Nanobody design against a Rhodanobacter DUF7673 protein

The target was a DUF7673 domain-containing protein from Rhodanobacter, and the sequence used may be just one domain of it. The site was a largely helical surface with some loop residues, mixing acidic and hydrophobic side chains. None of the binders was made or tested, and all structures and binding effects are predictions.

Target sequence: MAIPDLSVIISAPAEHDPTQPTPEELAAMHHLAEVALGNSGQASRCANFLLAWADADSFGAYDPTDIWACDPTVIRDTVTVFGLIARVSECPELLDPTIRDELAAIATKWRR

Starting nanobody: EVQLVESGGGLVQAGGSLRLSCVASGITYISIRLAWYRQPPGNERDWVATISYGVTRYADSVKGRFTVSRDNAKNTLYLQMNSLEPEDTATYYCWDKNRRIWGQGTLVTVSS

The two are predicted to dock like this:
């Protein structure tokens, strides 16, 4: 059994605070919000995902099979944001205050 | 340190009105997920109203009589209470759902 080469591991310093979103995660959040405000057939699916994270008590839970009706880019971004949720147990407004106006618009559009 | 401070409570006759305020300090901006609760004397704390991303919800017992709102410029949450009844007598608390902090409470007494 080969022992891993630790010099490869040590040579790559951490670039990100693990308690904060990465640029990719932030981009995924905002792309899903943009889709949710749009007119595509998957807009409600993106809204369901984001609103459940934002406030499931107010907006309902997310059905993970909603992802089956989404385009590959939305699927990738949904998985990316779910990874963020799993890594940092925090609501979207506290992770990125700039999402709050978009989420408010989504909540109004998809009022339940 | 983030603190929530309620005010506007007092003694009011049945059928009257009061407006409660909840001011947040120690932060740049109040949470977008806020609620009002009340605790009648000798009873448990009951949910009254929620404002989350601009969407409001109310307990059945107060619907049509109470209105929750927020003023972002003043960093303040409001509860407008109309047509007050003796059963509305309670200590009223604001609740920040994101940060999971309570205010100190303000007493409302409705006399017949």
């Amino acid at each position: 059994m080969a022992i891993p080469d630790l010099s490869v591991i040590i040579s790559a310093p951490a670039e990100h605070d693990p308690t904060q979103p990465t640029p990719e995660e932030l981009a995924a959040m905002h792309h899903l919000a943009e889709v949710a405000l749009g007119n595509s057939g998957q807009a409600s699916r993106c809204a369901n995902f984001l609103l459940a994270w934002a406030d499931a008590d107010s907006f309902g839970a997310y059905d993970p099979t909603d992802i089956w009706a989404c385009d590959p880019t939305v699927i990738r971004d949904t998985v990316t944001v779910f990874g963020l949720i799993a890594r940092v147990s925090e609501c979207p407004e506290l992770l990125d205050p700039t999402i709050r106006d978009e989420l408010a618009a989504i909540a109004t559009k998809w009022r339940r | 340190e983030v603190q929530l401070v309620e005010s506007g409570g007092g003694l009011v006759q049945a059928g009257g009105s009061l407006r409660l305020s909840c001011v947040a300090s120690g932060i740049t901006y109040i949470s977008i997920r806020l609620a009002w609760y009340r605790q009648p004397p000798g009873n448990e704390r009951d949910w009254v109203a929620t404002i989350s991303y601009g969407v409001t919800r109310y307990a059945d017992s107060v619907k049509g009589r109470f209105t929750v709102s927020r003023d972002n410029a003043k960093n303040t949450l409001y509860l407008q209470m109309n047509s007050l009844e003796p059963e509305d007598t309670a200590t009223y608390y604001c609740w920040d759902k994101n940060r999971r902090i309570w205010g100190q409470g303000t007493l409302v007494t409705v006399s017949s």

Numbering is sequential along each chain and follows no antibody scheme. In the starting model, the binder's CDR1 placed Y29 against target R100, I32 against E93 and R100, and R33 against A54 and D55. In CDR2, S52 and R57 hydrogen-bonded to target D55 and S58, respectively, while Y53 and V55 lay on a patch formed by target A54, F59, L103, A104 and A107. In CDR3, K97 paired with target D55, and N98 and R99 rested on target L94. All mutations below are in the binder, and each variant was built on and compared with the best design so far.

The first variant modeled was R33K, and it appeared to leave binding about the same. Lysine kept the hydrogen bond to the backbone of target A54 and the packing on D55, and added contact with C91, but lost the salt bridge to D55. Elsewhere, binder K97 gained a salt bridge to target D57 and I32 lost its backbone hydrogen bond to target E93. Gains and losses may have balanced, and the starting design was retained.

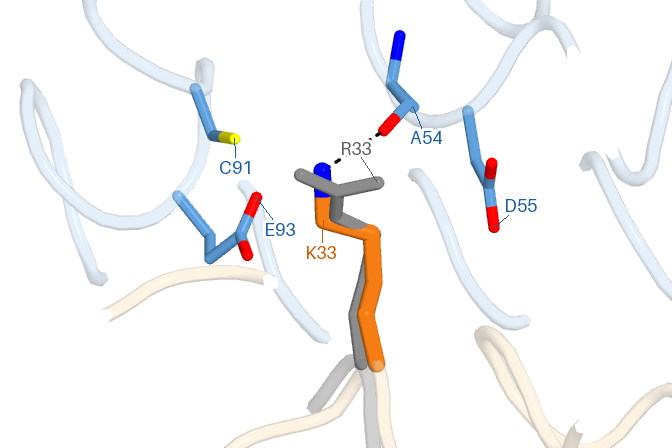
R33K beside target A54, D55, C91 and E93, with the old side chain in gray, the new one in orange and target residues in blue. Here and below, any dashes link polar atoms that lie close in one sampled model; the text counts only contacts that most of the models share.

For S31K, the model indicated impaired binding. This CDR1 serine had only grazed target E93, and with lysine the binder could not be placed reliably. A positive charge might seem suited to a nearby glutamate, but the long side chain may not have fitted.

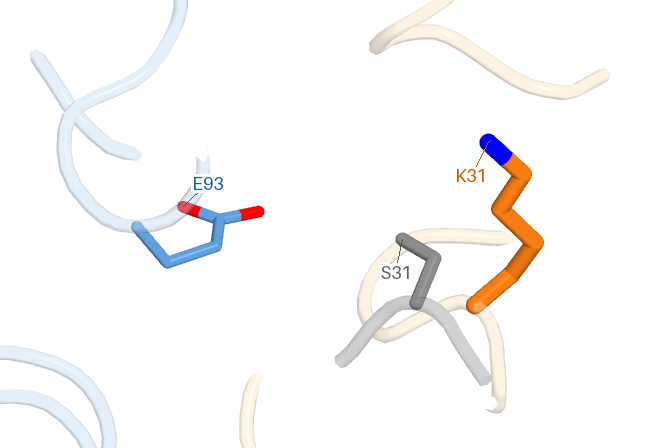
S31K near target E93.

The predicted effect of Y29W/R33T/Y53K was weaker engagement than in the best design so far. The mutations replaced the tyrosine on target R100, removed the arginine paired with D55 and put a charge on the hydrophobic patch. No dependable model of the complex emerged, and the loss could not be assigned to any one change.

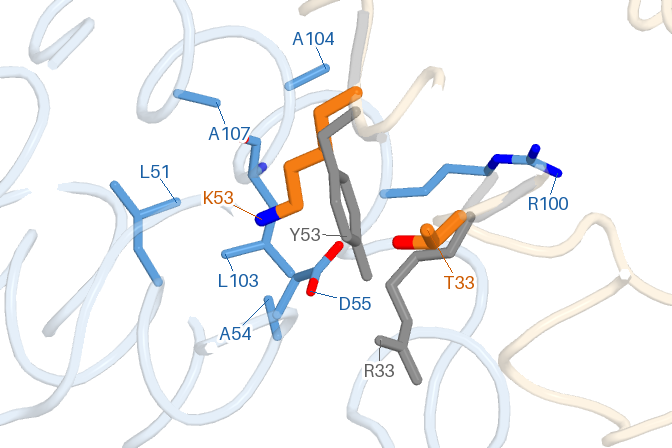
Y53K and R33T laid onto the earlier design's pose, near target A54, D55, L103 and A104.

Introducing N98A raised the predicted affinity greatly. The CDR3 asparagine had packed on target C91 and L94 and hydrogen-bonded to E93. Alanine simply packed on E93 and L94, while binder S31 gained a hydrogen bond to E93 and R57 lost its bond to target S58. A small nonpolar side chain plausibly sat better against the leucine and let CDR1 settle around the glutamate. This became the best design so far.

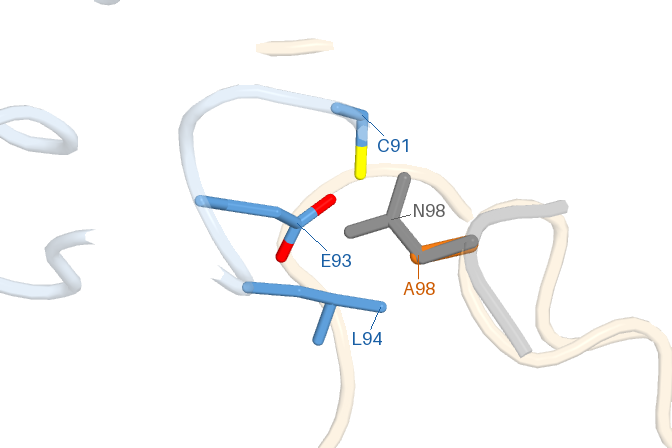
N98A beside target C91, E93 and L94.

T50N strongly disfavored complex formation in the model. The CDR2 threonine had hardly reached target S58, and asparagine formed a hydrogen bond to it. However, binder I32 lost its backbone bond to target E93, Y53 left R100 and A98 left E93. Although other contacts appeared, the new bond seems to have come at the price of a shifted interface.

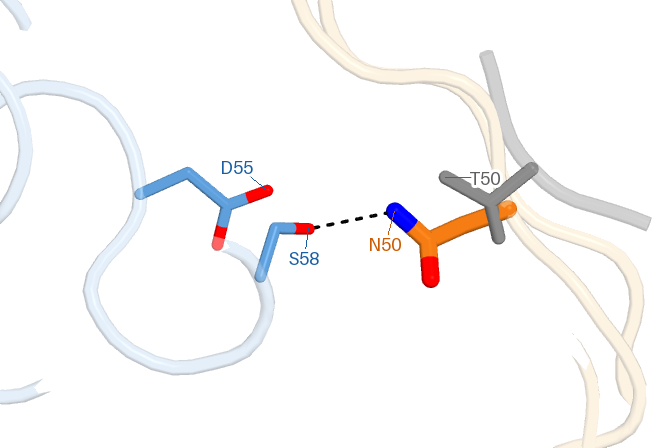
T50N near target D55 and S58.

With R33D/Y53H/R57K, the binder was predicted to bind far less readily. Its position on the target became uncertain. Aspartate put a negative charge where arginine had paired with target D55, and histidine offered the hydrophobic patch a smaller, more polar ring. Either could have hurt, and the lysine, at a position then making little contact, was not tested separately.

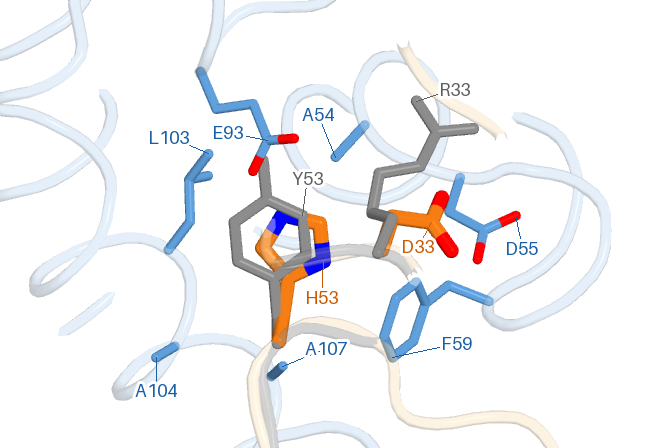
Y53H and R33D near target A54, D55, F59 and L103.

Modeling A98V suggested impaired binding. Valine still packed on target L94 but no longer on E93. Binder S31 and I32 lost their hydrogen bonds to E93, Y53 gained one, and R33 switched its salt bridge from target D55 to E93. The branched side chain was probably too bulky to preserve the arrangement that alanine allowed.

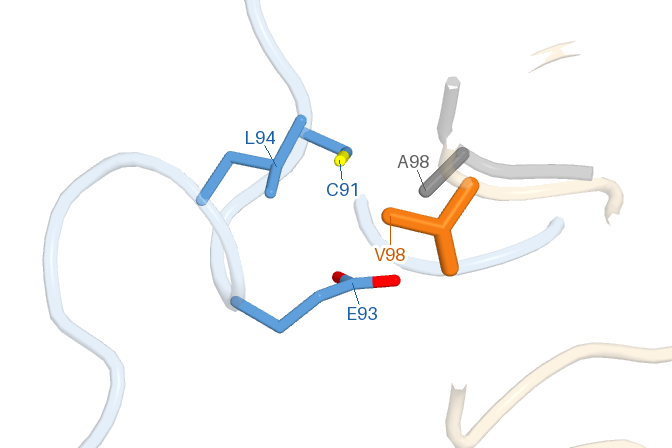
A98V beside target C91, E93 and L94.

The model's result for S31R was much poorer binding. By now the serine hydrogen-bonded to target E93, and replacing it left no reliable binding geometry. As with lysine earlier, opposite charge was not enough, which suggests that this position needs a short side chain.

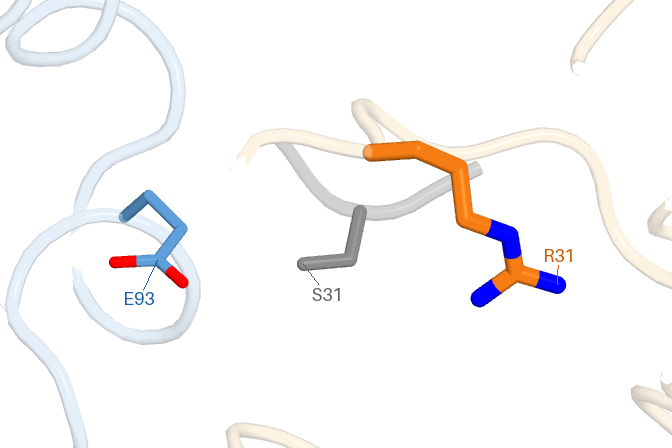
S31R near target E93.

I30V/S52K/R57E sharply reduced predicted engagement. Binder I30 and R57 had made only glancing contacts, whereas S52 had hydrogen-bonded to target D55 and packed on F59. Lysine may have crowded that spot, and glutamate may have been repelled by target D57. The complex was too uncertain to distinguish these possibilities.

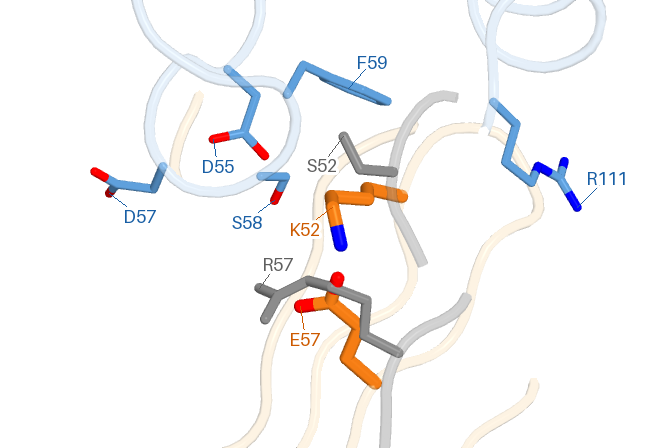
S52K and R57E near target D55, D57, S58 and F59.

Introducing Y29D/I30L/Y53E lowered the computed affinity greatly. The variant had no well-defined placement. It exchanged both the tyrosine on target R100 and the tyrosine on the hydrophobic patch for acids, alongside a conservative change at position 30. Burying glutamate against target F59 and L103 would be costly, though its share of the loss was not isolated.

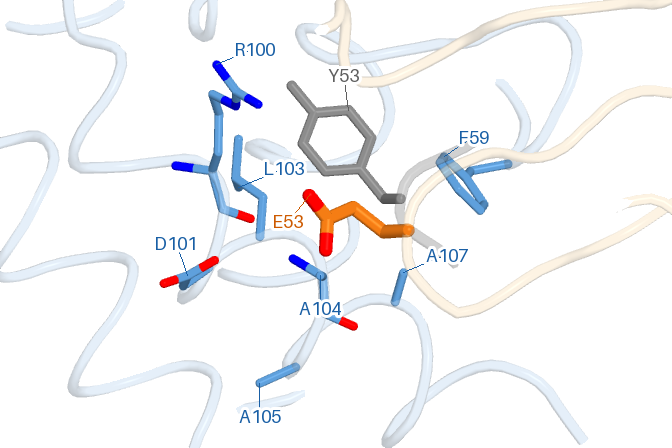
Y53E laid onto the earlier design's pose, near target F59, R100, L103 and A104.

A98P was predicted to disfavor complex formation strongly. Proline packed on target C91 and L94 instead of E93 and L94. Binder Y53 lost contact with target R100, and R33 gained a salt bridge to E93. These modest changes did not explain so large a drop, although proline's constrained backbone and missing amide hydrogen may have suited CDR3 poorly.

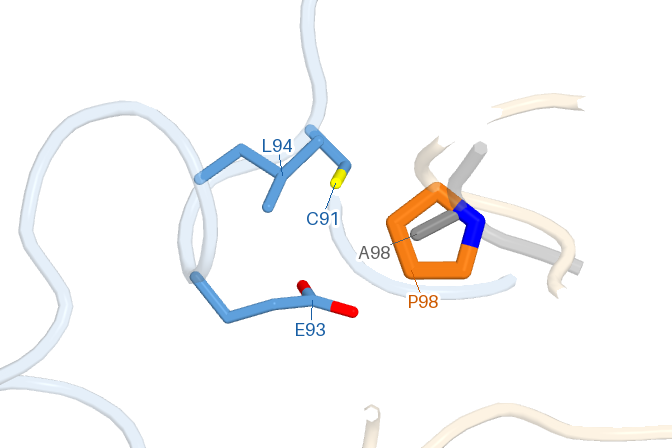
A98P beside target C91, E93 and L94.

Carrying Y53F, the binder was expected to bind much less readily. The ring stayed on target A54, F59, L103 and A104 but traded R100 for E93. Binder S31 and I32 lost their hydrogen bonds to E93, and R33 moved its salt bridge from target D55 to E93. The tyrosine hydroxyl had shown no hydrogen bond to the target in the parent, so it may have helped indirectly by organizing this polar neighborhood.

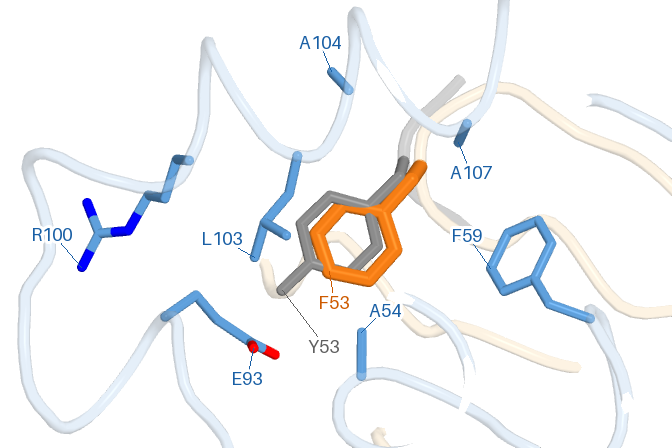
Y53F among target A54, F59, E93, R100, L103 and A104.

The next variant modeled was R57F, and it appeared to enhance binding. The arginine had only brushed target D57 and S58, whereas phenylalanine packed on S58 and F59. Binder R33 added a salt bridge to target E93 and K97 a hydrogen bond to S58, while Y53 left R100. An aromatic ring probably made better use of target F59 than a flexible, charged chain had. The design with N98A/R57F became the best so far.

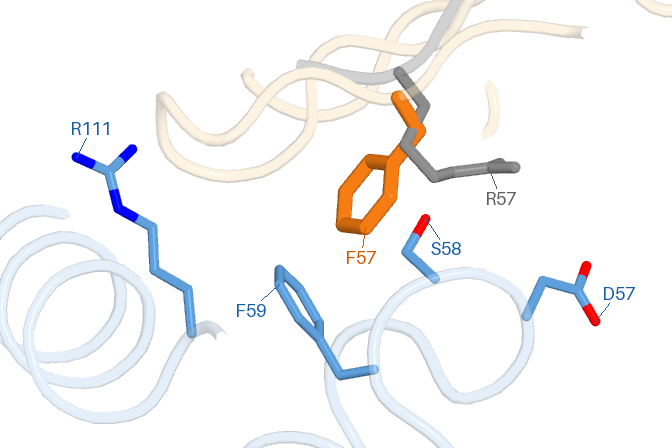
R57F beside target D57, S58 and F59.

For S31N/R33L/F57Q, the model gave greatly impaired binding. Asparagine lost the serine's hydrogen bond to target E93. Leucine still packed on D55 but gave up the salt bridges and the bond to the A54 backbone. Glutamine hydrogen-bonded to the backbone of target S58 but no longer packed on F59. Each mutation removed a plausibly useful interaction, so none could be singled out.

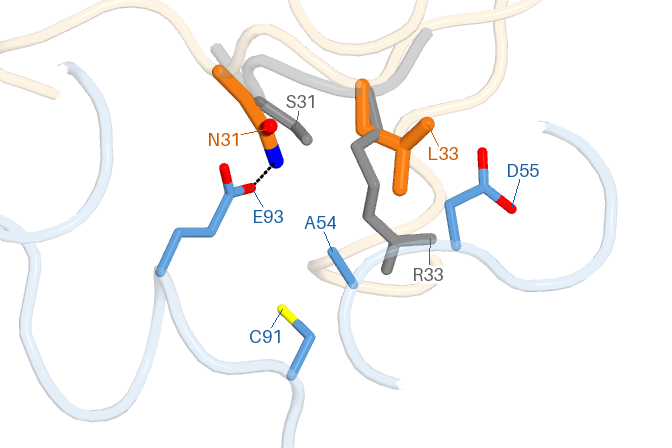
R33L and S31N near target A54, D55, C91 and E93.

The computed effect of Y53R was a steep fall in engagement. Tyrosine had covered target A54, F59, L103 and A104, and with arginine the model found no convincing complex. This single mutation supported the inference from the earlier combinations that the patch accommodates charge poorly.

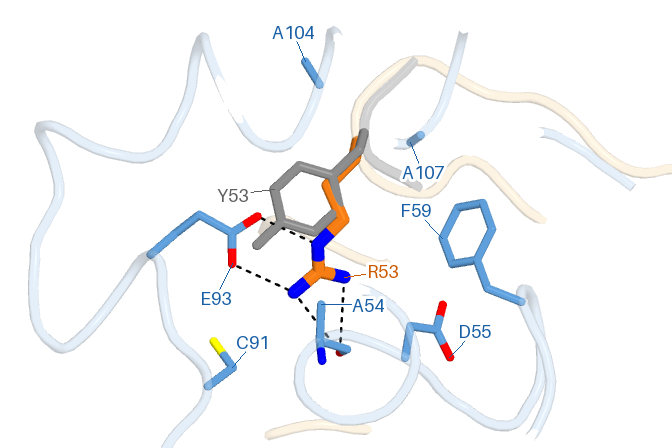
Y53R near target A54, F59, E93 and A104.

Introducing R99P lowered the predicted affinity. The CDR3 arginine had packed on target L94, and proline made no consistent contact. Binder Y29 also left target R100, and S31 and I32 lost their hydrogen bonds to E93, despite some new contacts elsewhere. Lost packing, an altered loop shape or both may have been responsible.

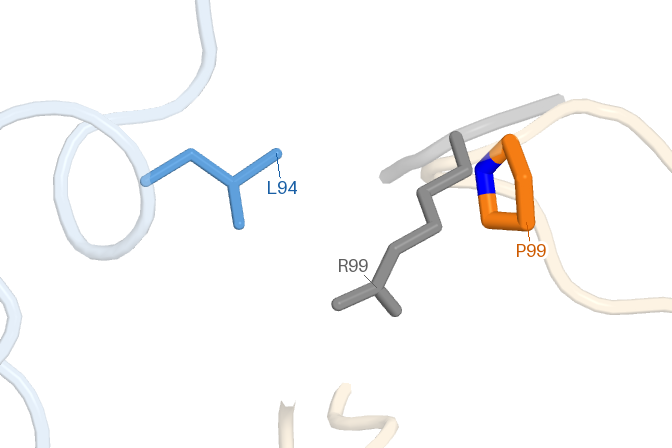
R99P near target L94.

Y53F, now in the design containing F57, strongly disfavored the modeled complex. The ring lost target F59 and picked up E93. Once again, binder S31 and I32 lost their bonds to E93 and R33 lost its salt bridge to target D55. The repeat strengthened the inference that the hydroxyl matters as well as the ring.

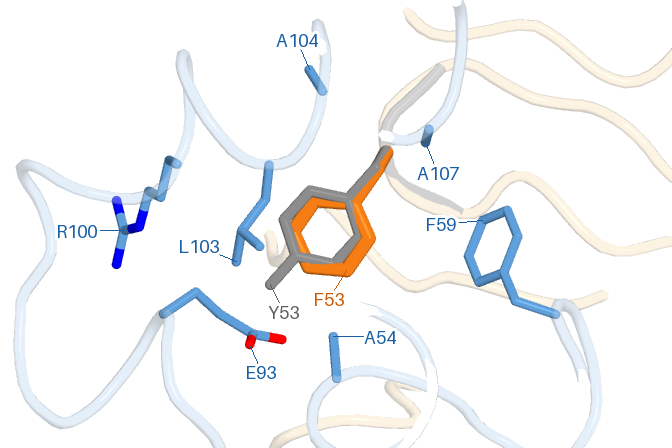
Y53F among target A54, F59, E93, L103 and A104.

With I32S/R33K/V55I, the binder was predicted to bind more readily. Serine kept the backbone hydrogen bond to target E93 and replaced isoleucine's packing with a further hydrogen bond. Lysine held the A54 backbone and packed on D55 and C91, without arginine's salt bridges. Isoleucine at 55 kept target F59 and A107 but not R111. Binder Y53 gained a bond to E93, while S31 lost its bond and A98 its packing there. R33K alone had been neutral in the starting design, which hints at a role for the other mutations, but they were not separated. All three were kept.

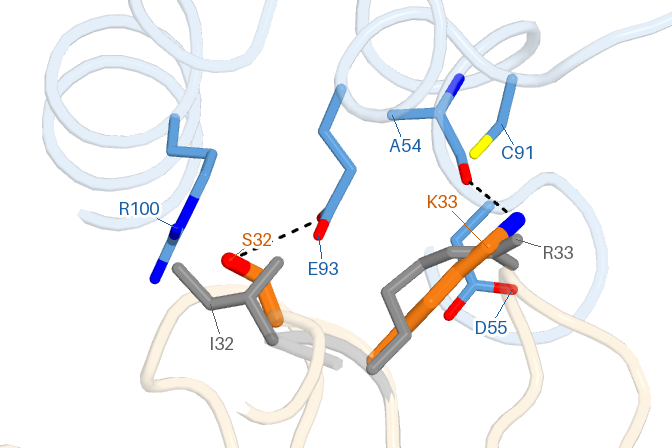
R33K and I32S near target A54, D55, C91 and E93.

The best design overall carried I32S/R33K/V55I/R57F/N98A. It was predicted to bind far better than the starting nanobody, and its interface was modeled with confidence.

Final nanobody: EVQLVESGGGLVQAGGSLRLSCVASGITYISSKLAWYRQPPGNERDWVATISYGITFYADSVKGRFTVSRDNAKNTLYLQMNSLEPEDTATYYCWDKARRIWGQGTLVTVSS

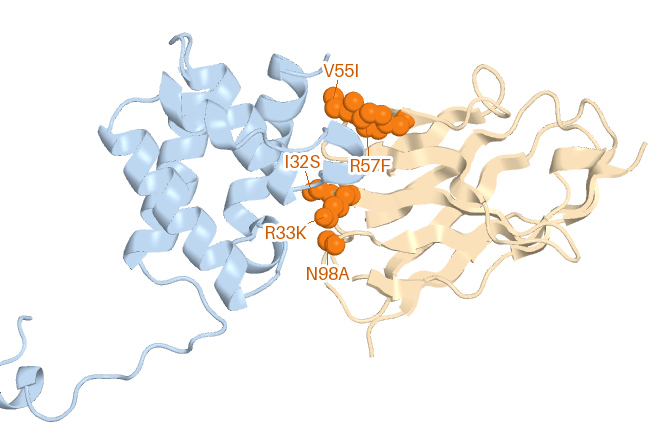
The whole final complex, with the target in pale blue, the binder in pale orange and side chains that differ from the start as orange spheres.

The predictions favored a binder that covers the target's hydrophobic patch while offering well-placed polar groups to the acids beside it. On the patch, that meant tyrosine at binder position 53, an aliphatic residue at 55 and phenylalanine at 57 against target F59. Alanine was the best residue tried at 98, against target L94. Target E93 was met by hydrogen bonds from binder S32 and Y53, and target D55 by binder S52, K97 and a lysine or arginine at 33. Binder Y29 rested on target R100, although it was never mutated alone.

The predictions argued against charging position 53 or removing its hydroxyl, placing long basic residues at 31, putting asparagine at 50 or valine at 98, and using proline at 98 or 99. A new hydrogen bond or a nearby opposite charge did not by itself improve predicted binding, and the fit of the surrounding loops appeared to matter more.